Stepwise edits to a nanobody designed against an archaeal SCP2 domain-containing protein

The target was an SCP2 domain-containing protein from Archaea, with the sequence: MNLKNFLITLMSISLSEKSKKYVEKNKISKLFIDIKFFEETCTQIYEPFISIITNNDLKNWEKNEKVSMKNLTLYISDSFLKIFGKLDEYQLEIGGFLKKILILTNVEPIIKNICKTN

The starting nanobody, numbered sequentially along its chain, was: QVQLVESGGGLVQAEGSLRLSCLVSGDDADVYYLGWYRQAPGKQREFVARISSYDRTTYADSVRGRFTISKDNSKKTLYLQMGSLQPEDTAVYYCRLKSDGSYWGQGTQVTVSS

Structure prediction before any mutation:
Amino acid sequence: MNLKNFLITLMSISLSEKSKKYVEKNKISKLFIDIKFFEETCTQIYEPFISIITNNDLKNWEKNEKVSMKNLTLYISDSFLKIFGKLDEYQLEIGGFLKKILILTNVEPIIKNICKTN
Amino acid sequence: QVQLVESGGGLVQAEGSLRLSCLVSGDDADVYYLGWYRQAPGKQREFVARISSYDRTTYADSVRGRFTISKDNSKKTLYLQMGSLQPEDTAVYYCRLKSDGSYWGQGTQVTVSS
């Protein structure tokens, strides 16, 4: 079975007006879609996270699943795929608090209760 | 380099309301979420509410429907609107900013009398 054709046909990128301007202003061409893991007392949190790839050495990313549009490529971490699966669309928006950041609007964090035993 | 200062705590009658504020100062590149926690005497600090940089909110079951977390990015301020307060809500309330590490405020006392 050949899975590469499957990947090509299932994913797209959607940018809000604000995220499009942010990407253009900062000359962003490559993004890494990953997760952040947090653990508190009885709670595990898997939070989607986007970082900017500024290094042009594509060898670090060649094995990652990727989604492209004309001026932007997303590289998807194995951890993200394991936790959230493949998305039909990656919807980007501007969020943050102190500084603006790119966020995924079509993904919910996963919160697990690890103290519940029954 | 990040500092958090809570305000708005005080003494309130049961069924009353309070609004807590947390002013964030300093420079932090990636804020993953902001949250409120509380610690009653003799108990462990417990989660109350959080809001992510994605504006997604999560509440402890004990406060869901009574408390509302929000933020104002332009004022660099996190809020907790507390309604229908009960004596068991009495605690020191702490603001938290989660980045690569964690920053905590010094806390503000909320006391609910019956």
């Amino acid at each position: 079975m050949n899975l590469k054709n499957f990947l090509i046909t299932l994913m797209s990128i959607s940018l809000s007006e604000k995220s499009k301007k942010y990407v253009e202003k900062n000359k962003i061409s490559k993004l890494f879609i990953d997760i952040k893991f947090f653990e508190e007392t009885c709670t595990q949190i898997y939070e989607p996270f986007i970082s900017i790839i500024t290094n042009n050495d594509l060898k670090n990313w060649e094995k990652n699943e990727k989604v492209s549009m004309k001026n932007l490529t997303l590289y998807i971490s194995d951890s993200f795929l394991k936790i959230f699966g493949k998305l039909d669309e990656y919807q980007l928006e501007i969020g943050g608090f102190l500084k603006k950041i790119l966020i995924l609007t079509n993904v919910e964090p996963i919160i697990k209760n690890i103290c519940k035993t029954n | 380099q990040v500092q958090l200062v809570e305000s708005g705590g005080g003494l309130v009658q049961a069924e009353g309301s309070l609004r807590l504020s947390c002013l964030v100062s300093g420079d932090d590149a990636d804020v993953y979420y902001l949250g409120w926690y509380r610690q009653a005497p003799g108990k462990q600090r417990e989660f109350v509410a959080r809001i992510s940089s994605y504006d997604r909110t999560t509440y402890a079951d004990s406060v869901r429907g009574r408390f509302t977390i929000s933020k104002d990015n332009s004022k660099k301020t996190l809020y907790l609107q507390m309604g229908s307060l009960q004596p068991e809500d009495t605690a020191v309330y702490y603001c938290r900013l989660k980045s690569d590490g964690s920053y905590w405020g010094q806390g503000t006392q909320v006391t609910v009398s019956s």

All structures and binding outcomes described here were predicted by computation, and none was measured.

The first variant changed binder aspartate 27 to histidine, tyrosine 32 to alanine and tyrosine 54 to arginine. In the starting design, the initial reference, Asp27 grazed target Lys99, and Tyr32 lay against target Lys36, Phe38 and Phe49. Tyr54 touched target Pro48, Ile103 and Leu104 and hydrogen-bonded to the Pro48 backbone. The edits were expected to reduce affinity greatly. No reliable binding arrangement emerged, possibly because two aromatic contacts were removed together.

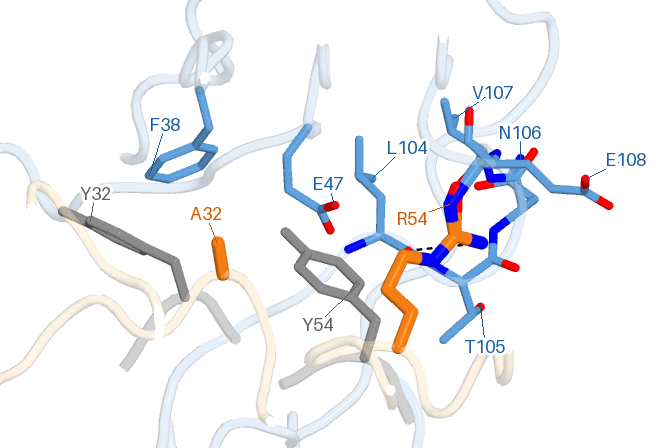
Tyrosine 54 to arginine and tyrosine 32 to alanine, with old side chains gray, new ones orange and target residues, including Phe38 and Leu104, blue. Only one of the repeated predictions is pictured each time, with dashes for its possible hydrogen bonds; the description keeps to bonds found in a majority of the models.

Arginine 56 to leucine replaced a CDR2 residue that touched target Pro109, formed a salt bridge with Glu108 and hydrogen-bonded to the Thr105 backbone. This was expected to enhance affinity, and the variant became the reference. Leu56 rested on target Pro109 and Ile111, suggesting that covering this nonpolar patch outweighed the lost polar bonds.

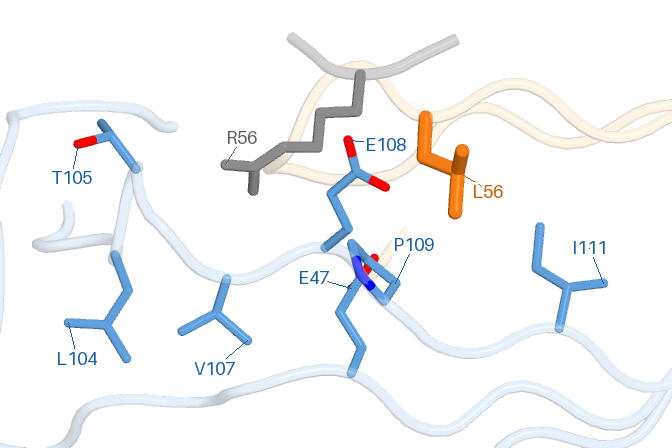
Arginine 56 to leucine, near target Glu108, Pro109 and Ile111.

Serine 52 to asparagine altered a CDR2 side chain hydrogen-bonded to target Glu47. Predicted affinity fell. Asn52 kept the bond, but binder Tyr54 lost contact with target Glu47, as did binder Phe47 with target Glu40, so the larger residue may have shifted the fit.

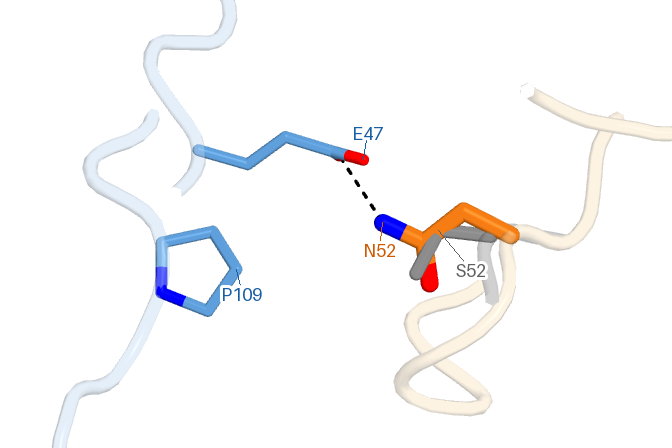
Serine 52 to asparagine, near target Glu47 and Pro109.

Threonine 58 to isoleucine changed a CDR2 residue that only brushed target Ile45. Enhanced affinity was expected, and the edit was carried forward. Ile58 settled against Ile45, probably burying more nonpolar surface, and binder Tyr32 gained a hydrogen bond to target Lys36.

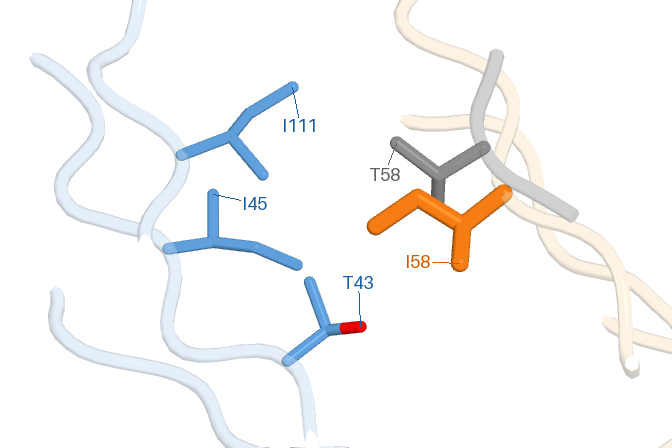
Threonine 58 to isoleucine, near target Thr43, Ile45 and Ile111.

Leucine 56 to glutamate replaced the residue lying on target Pro109 and Ile111. A large reduction in affinity was predicted. Glu56 kept only the Pro109 contact and approached target Glu108, so in this setting like charges may have repelled each other.

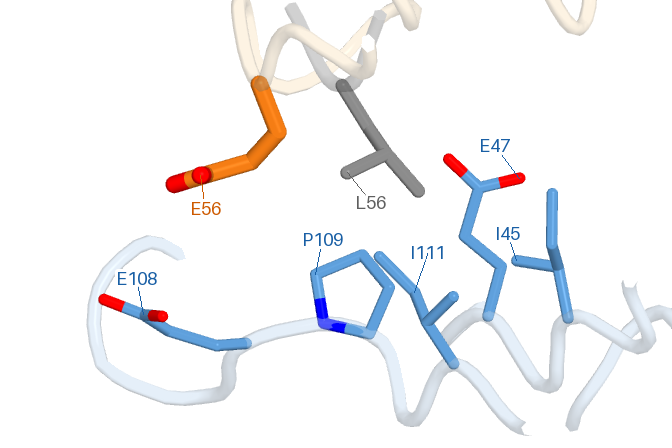
Leucine 56 to glutamate, near target Glu108, Pro109 and Ile111.

The next variant combined tyrosine 32 to phenylalanine, leucine 34 to glutamate and tyrosine 54 to glutamate. Tyr32 had engaged target Lys36, Phe38 and Phe49, and Leu34 target Phe97. Tyr54 had touched target Pro48, Ile103 and Pro109, bonding to the Pro48 and Leu104 backbones. Affinity was expected to fall sharply. The binder could not be placed with confidence, perhaps because two charges had entered largely hydrophobic sites.

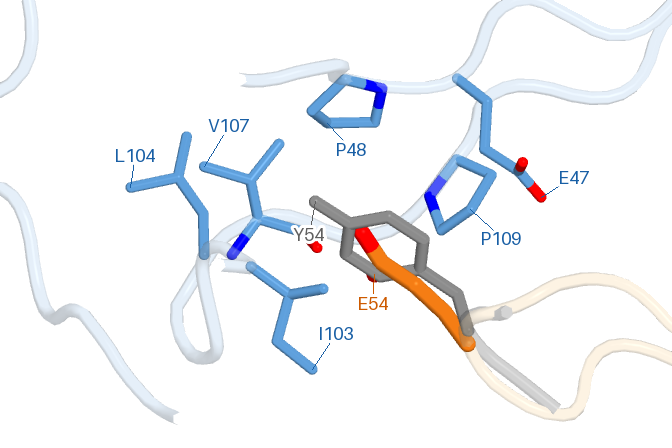
Tyrosine 54 to glutamate, overlaid on the earlier design's pose near target Pro48, Ile103 and Leu104.

Alanine 29 to glutamine was paired with arginine 50 to methionine. Ala29 had skimmed target Leu98 and Lys99, while Arg50 lay against target Glu40. The pair was expected to enhance affinity and entered the reference. Gln29 remained peripheral, whereas Met50 met target Phe38. Methionine suits aromatic neighbours, which may explain the gain, although neither edit was tested alone.

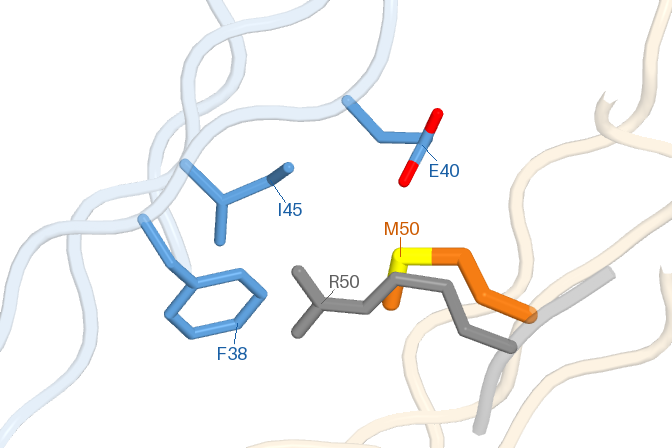
Arginine 50 to methionine, near target Phe38, Glu40 and Ile45.

Aspartate 30 to glycine accompanied tyrosine 54 to isoleucine. Asp30 had formed a salt bridge with target Lys99. Tyr54 had sat among target Glu47, Pro48, Ile103, Leu104 and Pro109, hydrogen-bonded to the Leu104 backbone. Predicted affinity dropped steeply. The salt bridge vanished and Ile54 reached neither Pro48 nor Leu104, so either edit could have contributed.

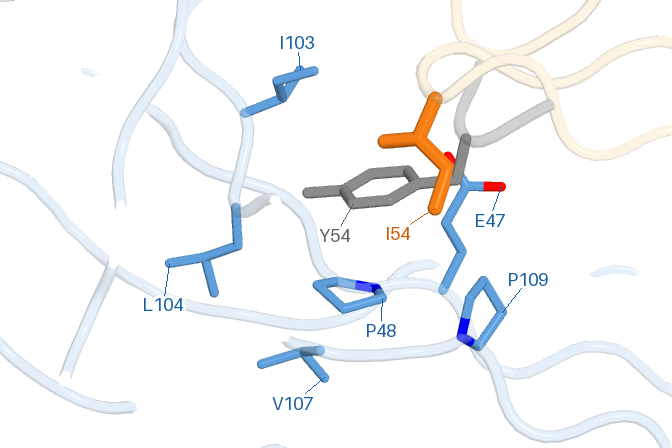
Tyrosine 54 to isoleucine, near target Pro48, Ile103 and Leu104.

Aspartate 28 to glutamate lengthened a CDR1 residue in marginal contact with target Lys99. Affinity was expected to stay about the same, and the reference was retained. Glu28 only grazed target Leu98 and Lys99. Binder Asp30 lost its salt bridge, which suggested that this bridge mattered little.

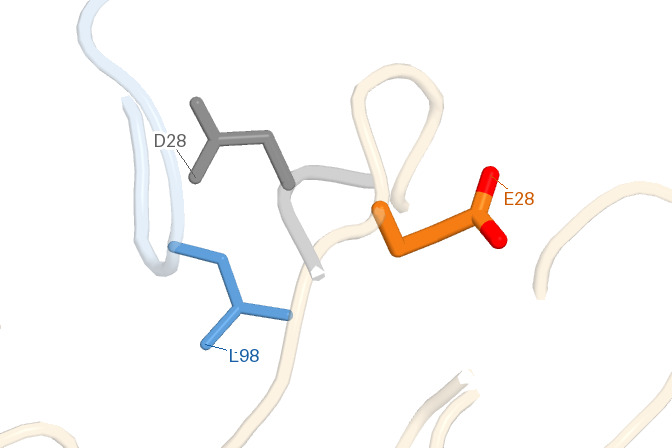
Aspartate 28 to glutamate near target Leu98, with the old binder overlaid on the new pose.

Serine 52 to tyrosine replaced the small hydrogen-bonding partner of target Glu47. It was expected to reduce affinity substantially. Tyr52 reached target Phe38 and Ile45 but gave up the bond, and binder Tyr37 and Phe47 lost target Glu40. As with asparagine, added bulk appeared to disturb nearby contacts.

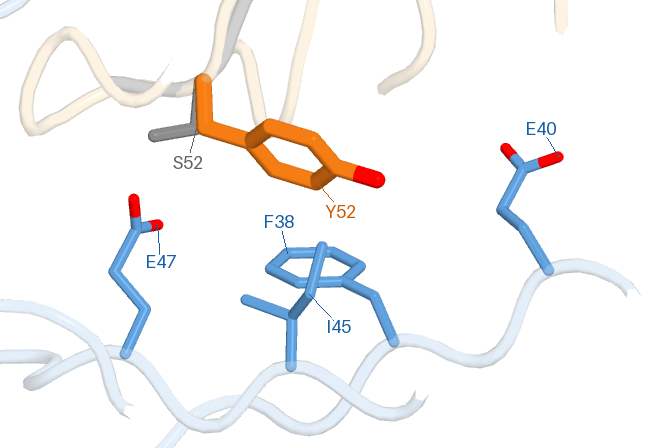
Serine 52 to tyrosine, near target Phe38, Ile45 and Glu47.

Another variant changed aspartate 28 to glutamate, tyrosine 54 to isoleucine and arginine 96 to phenylalanine. Asp28 had brushed target Lys99, Tyr54 had filled the site around target Pro48 and Leu104, and Arg96 in CDR3 had formed a salt bridge with target Glu40. Much weaker binding was predicted. Glu28 stayed marginal, Ile54 kept only target Ile103 and Pro109, and Phe96 touched Glu40 without balancing its charge. Both of the latter edits were plausible causes.

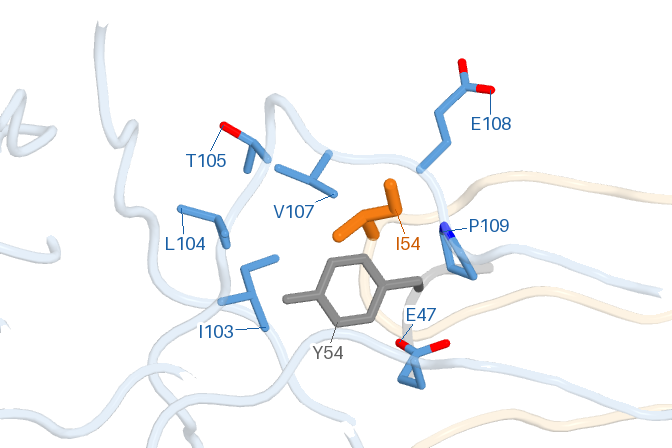
Tyrosine 54 to isoleucine, near target Ile103, Leu104 and Pro109.

Aspartate 28 to glutamate was then combined with tyrosine 33 to asparagine and tyrosine 54 to arginine. Asp28 and Tyr54 started from the same contacts, while Tyr33 touched target Phe38 and hydrogen-bonded to Glu40. The set was expected to reduce affinity. Glu28 met target Lys99, and Arg54 bonded to the target Leu104 and Val107 backbones and paired with Glu108. However, Arg54 left Pro48 and Ile103, and Asn33 scarcely reached Phe38, so the new polar bonds apparently could not replace aromatic packing.

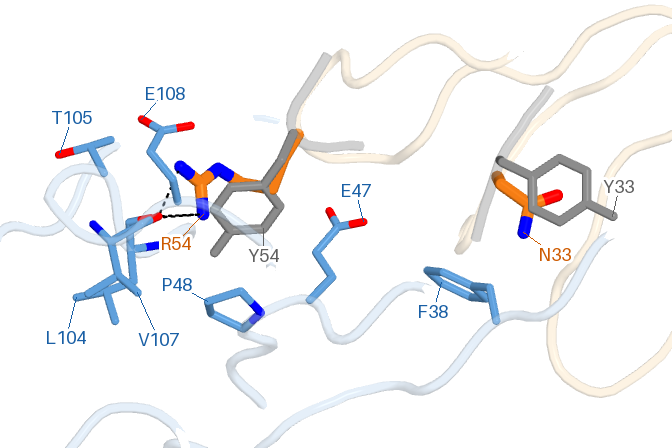
Tyrosine 54 to arginine and tyrosine 33 to asparagine, near target Phe38, Leu104 and Glu108.

Leucine 56 to tryptophan enlarged a residue that by then touched target Ile45, Pro109 and Ile111. Expected affinity was far lower. Trp56 exchanged Ile45 for target Glu108, and binder Tyr54 lost Pro109, suggesting that the large ring crowded the site.

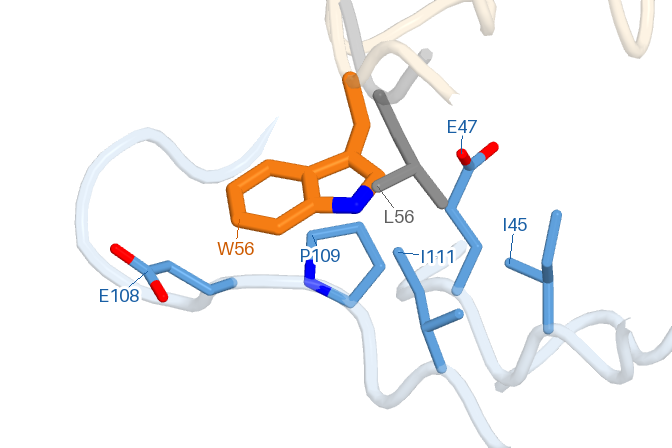
Leucine 56 to tryptophan, near target Ile45, Glu108 and Pro109.

Aspartate 27 to lysine, aspartate 28 to tyrosine and tyrosine 54 to isoleucine were made together. Asp27 had no stable contact, Asp28 grazed target Lys99, and Tyr54 occupied its site beside target Leu104. These edits were expected to reduce affinity greatly. Lys27 found no partner and Tyr28 gained target Leu98, but Ile54 again missed target Pro48 and Leu104, a likely source of the loss.

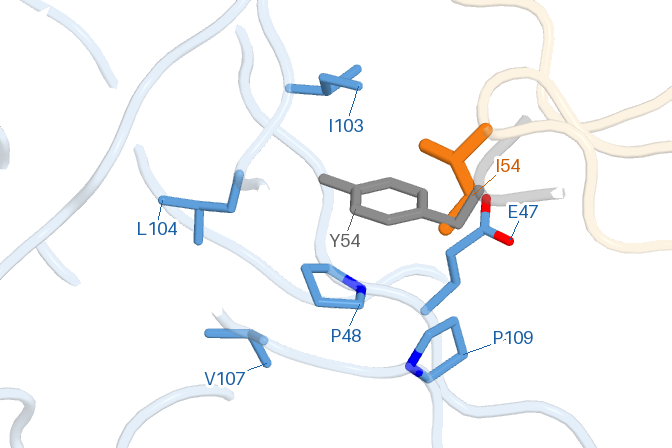
Tyrosine 54 to isoleucine, near target Glu47, Pro48 and Leu104.

A CDR2 variant changed serine 52 to glutamate, tyrosine 54 to phenylalanine and leucine 56 to asparagine. Ser52 and Tyr54 had hydrogen-bonded to target Glu47 and Leu104, respectively, and Leu56 had covered target Ile45, Pro109 and Ile111. A severe loss of affinity was predicted. Glu52 put a like charge beside Glu47, Phe54 lacked the backbone bond, and Asn56 kept only Ile111. Any of these could have been costly.

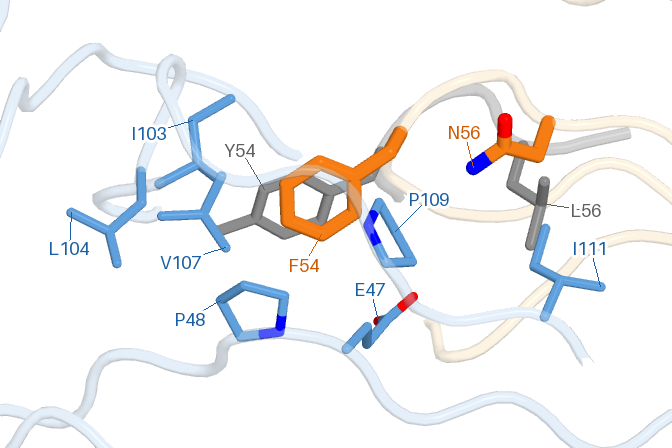
Tyrosine 54 to phenylalanine and leucine 56 to asparagine, near target Leu104, Pro109 and Ile111.

Aspartate 30 to glycine was paired with leucine 97 to phenylalanine. Asp30 had made the salt bridge to target Lys99, and Leu97 in CDR3 had touched target Leu98. Reduced affinity was expected. Phe97 kept that contact, but the bridge disappeared and binder Val31 lost Leu98, as in the earlier Gly30 variant. Glycine may have loosened CDR1.

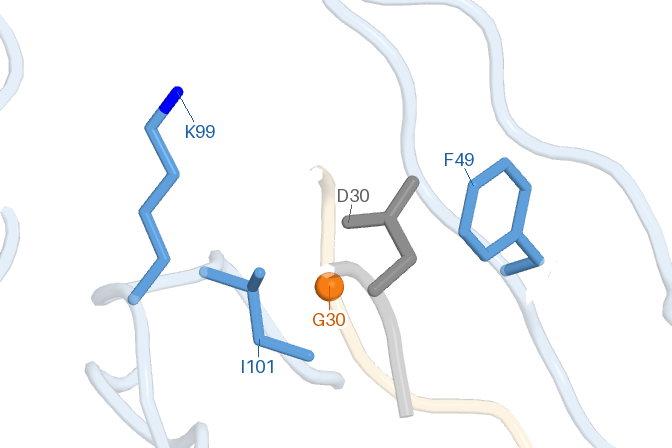
Aspartate 30 to glycine, near target Phe49, Lys99 and Ile101.

Aspartate 28 to asparagine and tyrosine 54 to phenylalanine altered the residues that skimmed target Lys99 and bonded to target Leu104, respectively. Predicted affinity fell sharply. Asn28 rested on Lys99, while Phe54 retained target Glu47, Pro48 and Pro109 but lost Ile103 and Leu104. This pointed to a role for the tyrosine hydroxyl, though the edit was not isolated.

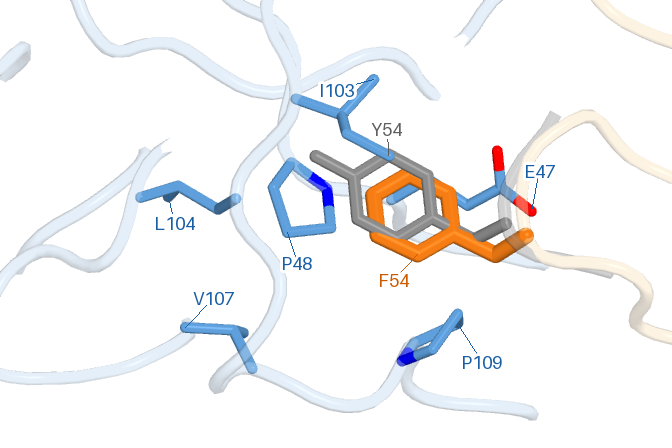
Tyrosine 54 to phenylalanine, near target Pro48, Ile103 and Leu104.

Valine 31 to proline, tyrosine 33 to phenylalanine and leucine 56 to glutamate came next. Val31 had touched target Phe97 and Leu98, Tyr33 target Phe38 and Glu40, and Leu56 target Ile45, Pro109 and Ile111. Together the edits were expected to enhance affinity, and the variant became the reference. Pro31 lay against target Phe97 and Lys99, the binder Asp28 backbone bonded to Lys99, and Phe33 kept Phe38 without the Glu40 hydrogen bond. Unlike before, Glu56 held all three nonpolar contacts and showed no close approach to target Glu108. Proline may have stabilized CDR1, but no single edit could be credited.

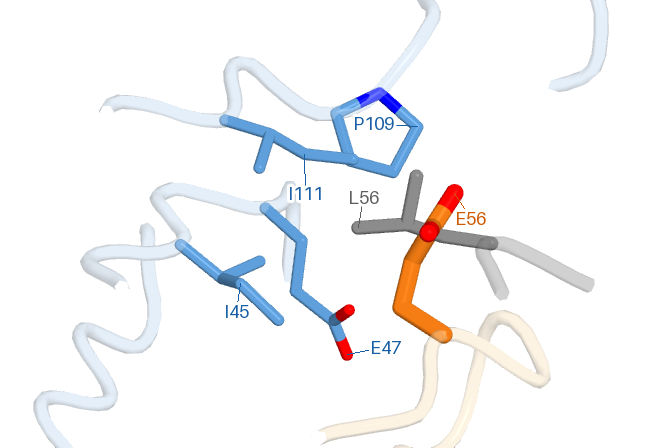
Leucine 56 to glutamate, near target Ile45, Pro109 and Ile111.

Aspartate 30 to proline was combined with glutamate 56 to serine. Asp30 now lay against target Phe49, and Glu56 spanned target Ile45, Pro109 and Ile111. The pair was expected to reduce affinity greatly. Pro30 moved to target Ile101, the Asp28 backbone bond was lost, and Ser56 hardly reached its patch. A reshaped CDR1, too short a side chain, or both could have been responsible.

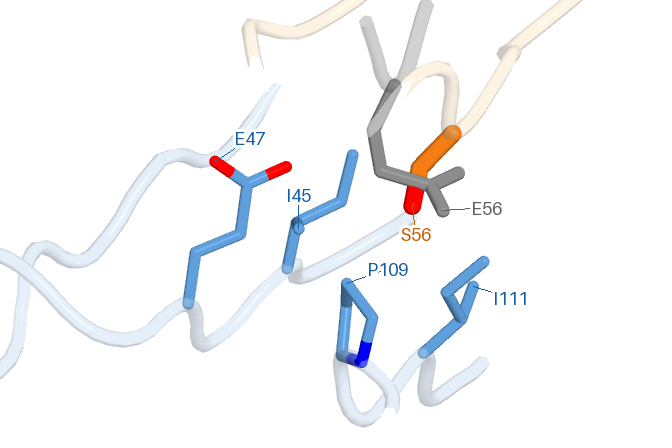
Glutamate 56 to serine, near target Ile45, Pro109 and Ile111.

The best design overall carried Gln29, Pro31, Phe33, Met50, Glu56 and Ile58. Its interface was modelled with confidence, and its predicted affinity was far above that of the starting nanobody. Its sequence was: QVQLVESGGGLVQAEGSLRLSCLVSGDDQDPYFLGWYRQAPGKQREFVAMISSYDETIYADSVRGRFTISKDNSKKTLYLQMGSLQPEDTAVYYCRLKSDGSYWGQGTQVTVSS

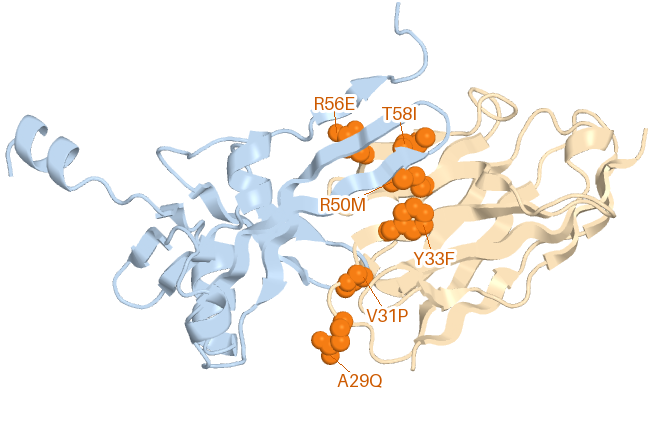
The whole final complex, with the target pale blue, the binder pale orange and side chains that differ from the start as orange spheres.

Against this target, the predictions favored a largely nonpolar interface carried by CDR1 and CDR2. Binder position 54 appeared to need tyrosine, with its ring near target Pro48 and Ile103 and a hydrogen bond to the target backbone. Every variant replacing it fared worse, although each also carried other edits. The predictions favored a small serine at 52 beside target Glu47, isoleucine at 58 against target Ile45, and a medium-sized side chain at 56 covering target Pro109 and Ile111, where the merit of glutamate depended on context. In the best model, binder Tyr32, Phe33 and Met50 gathered around target Phe38, while binder Pro31, Leu34, Lys71 and Asn73 held the target loop around Phe97. The predictions disfavored larger residues at 52, tryptophan at 56, and like charges close to target Glu47 or Glu108. They also disfavored combinations that put short polar residues at 56, placed glycine or proline at 30, or removed the aromatic rings at 32 or 33.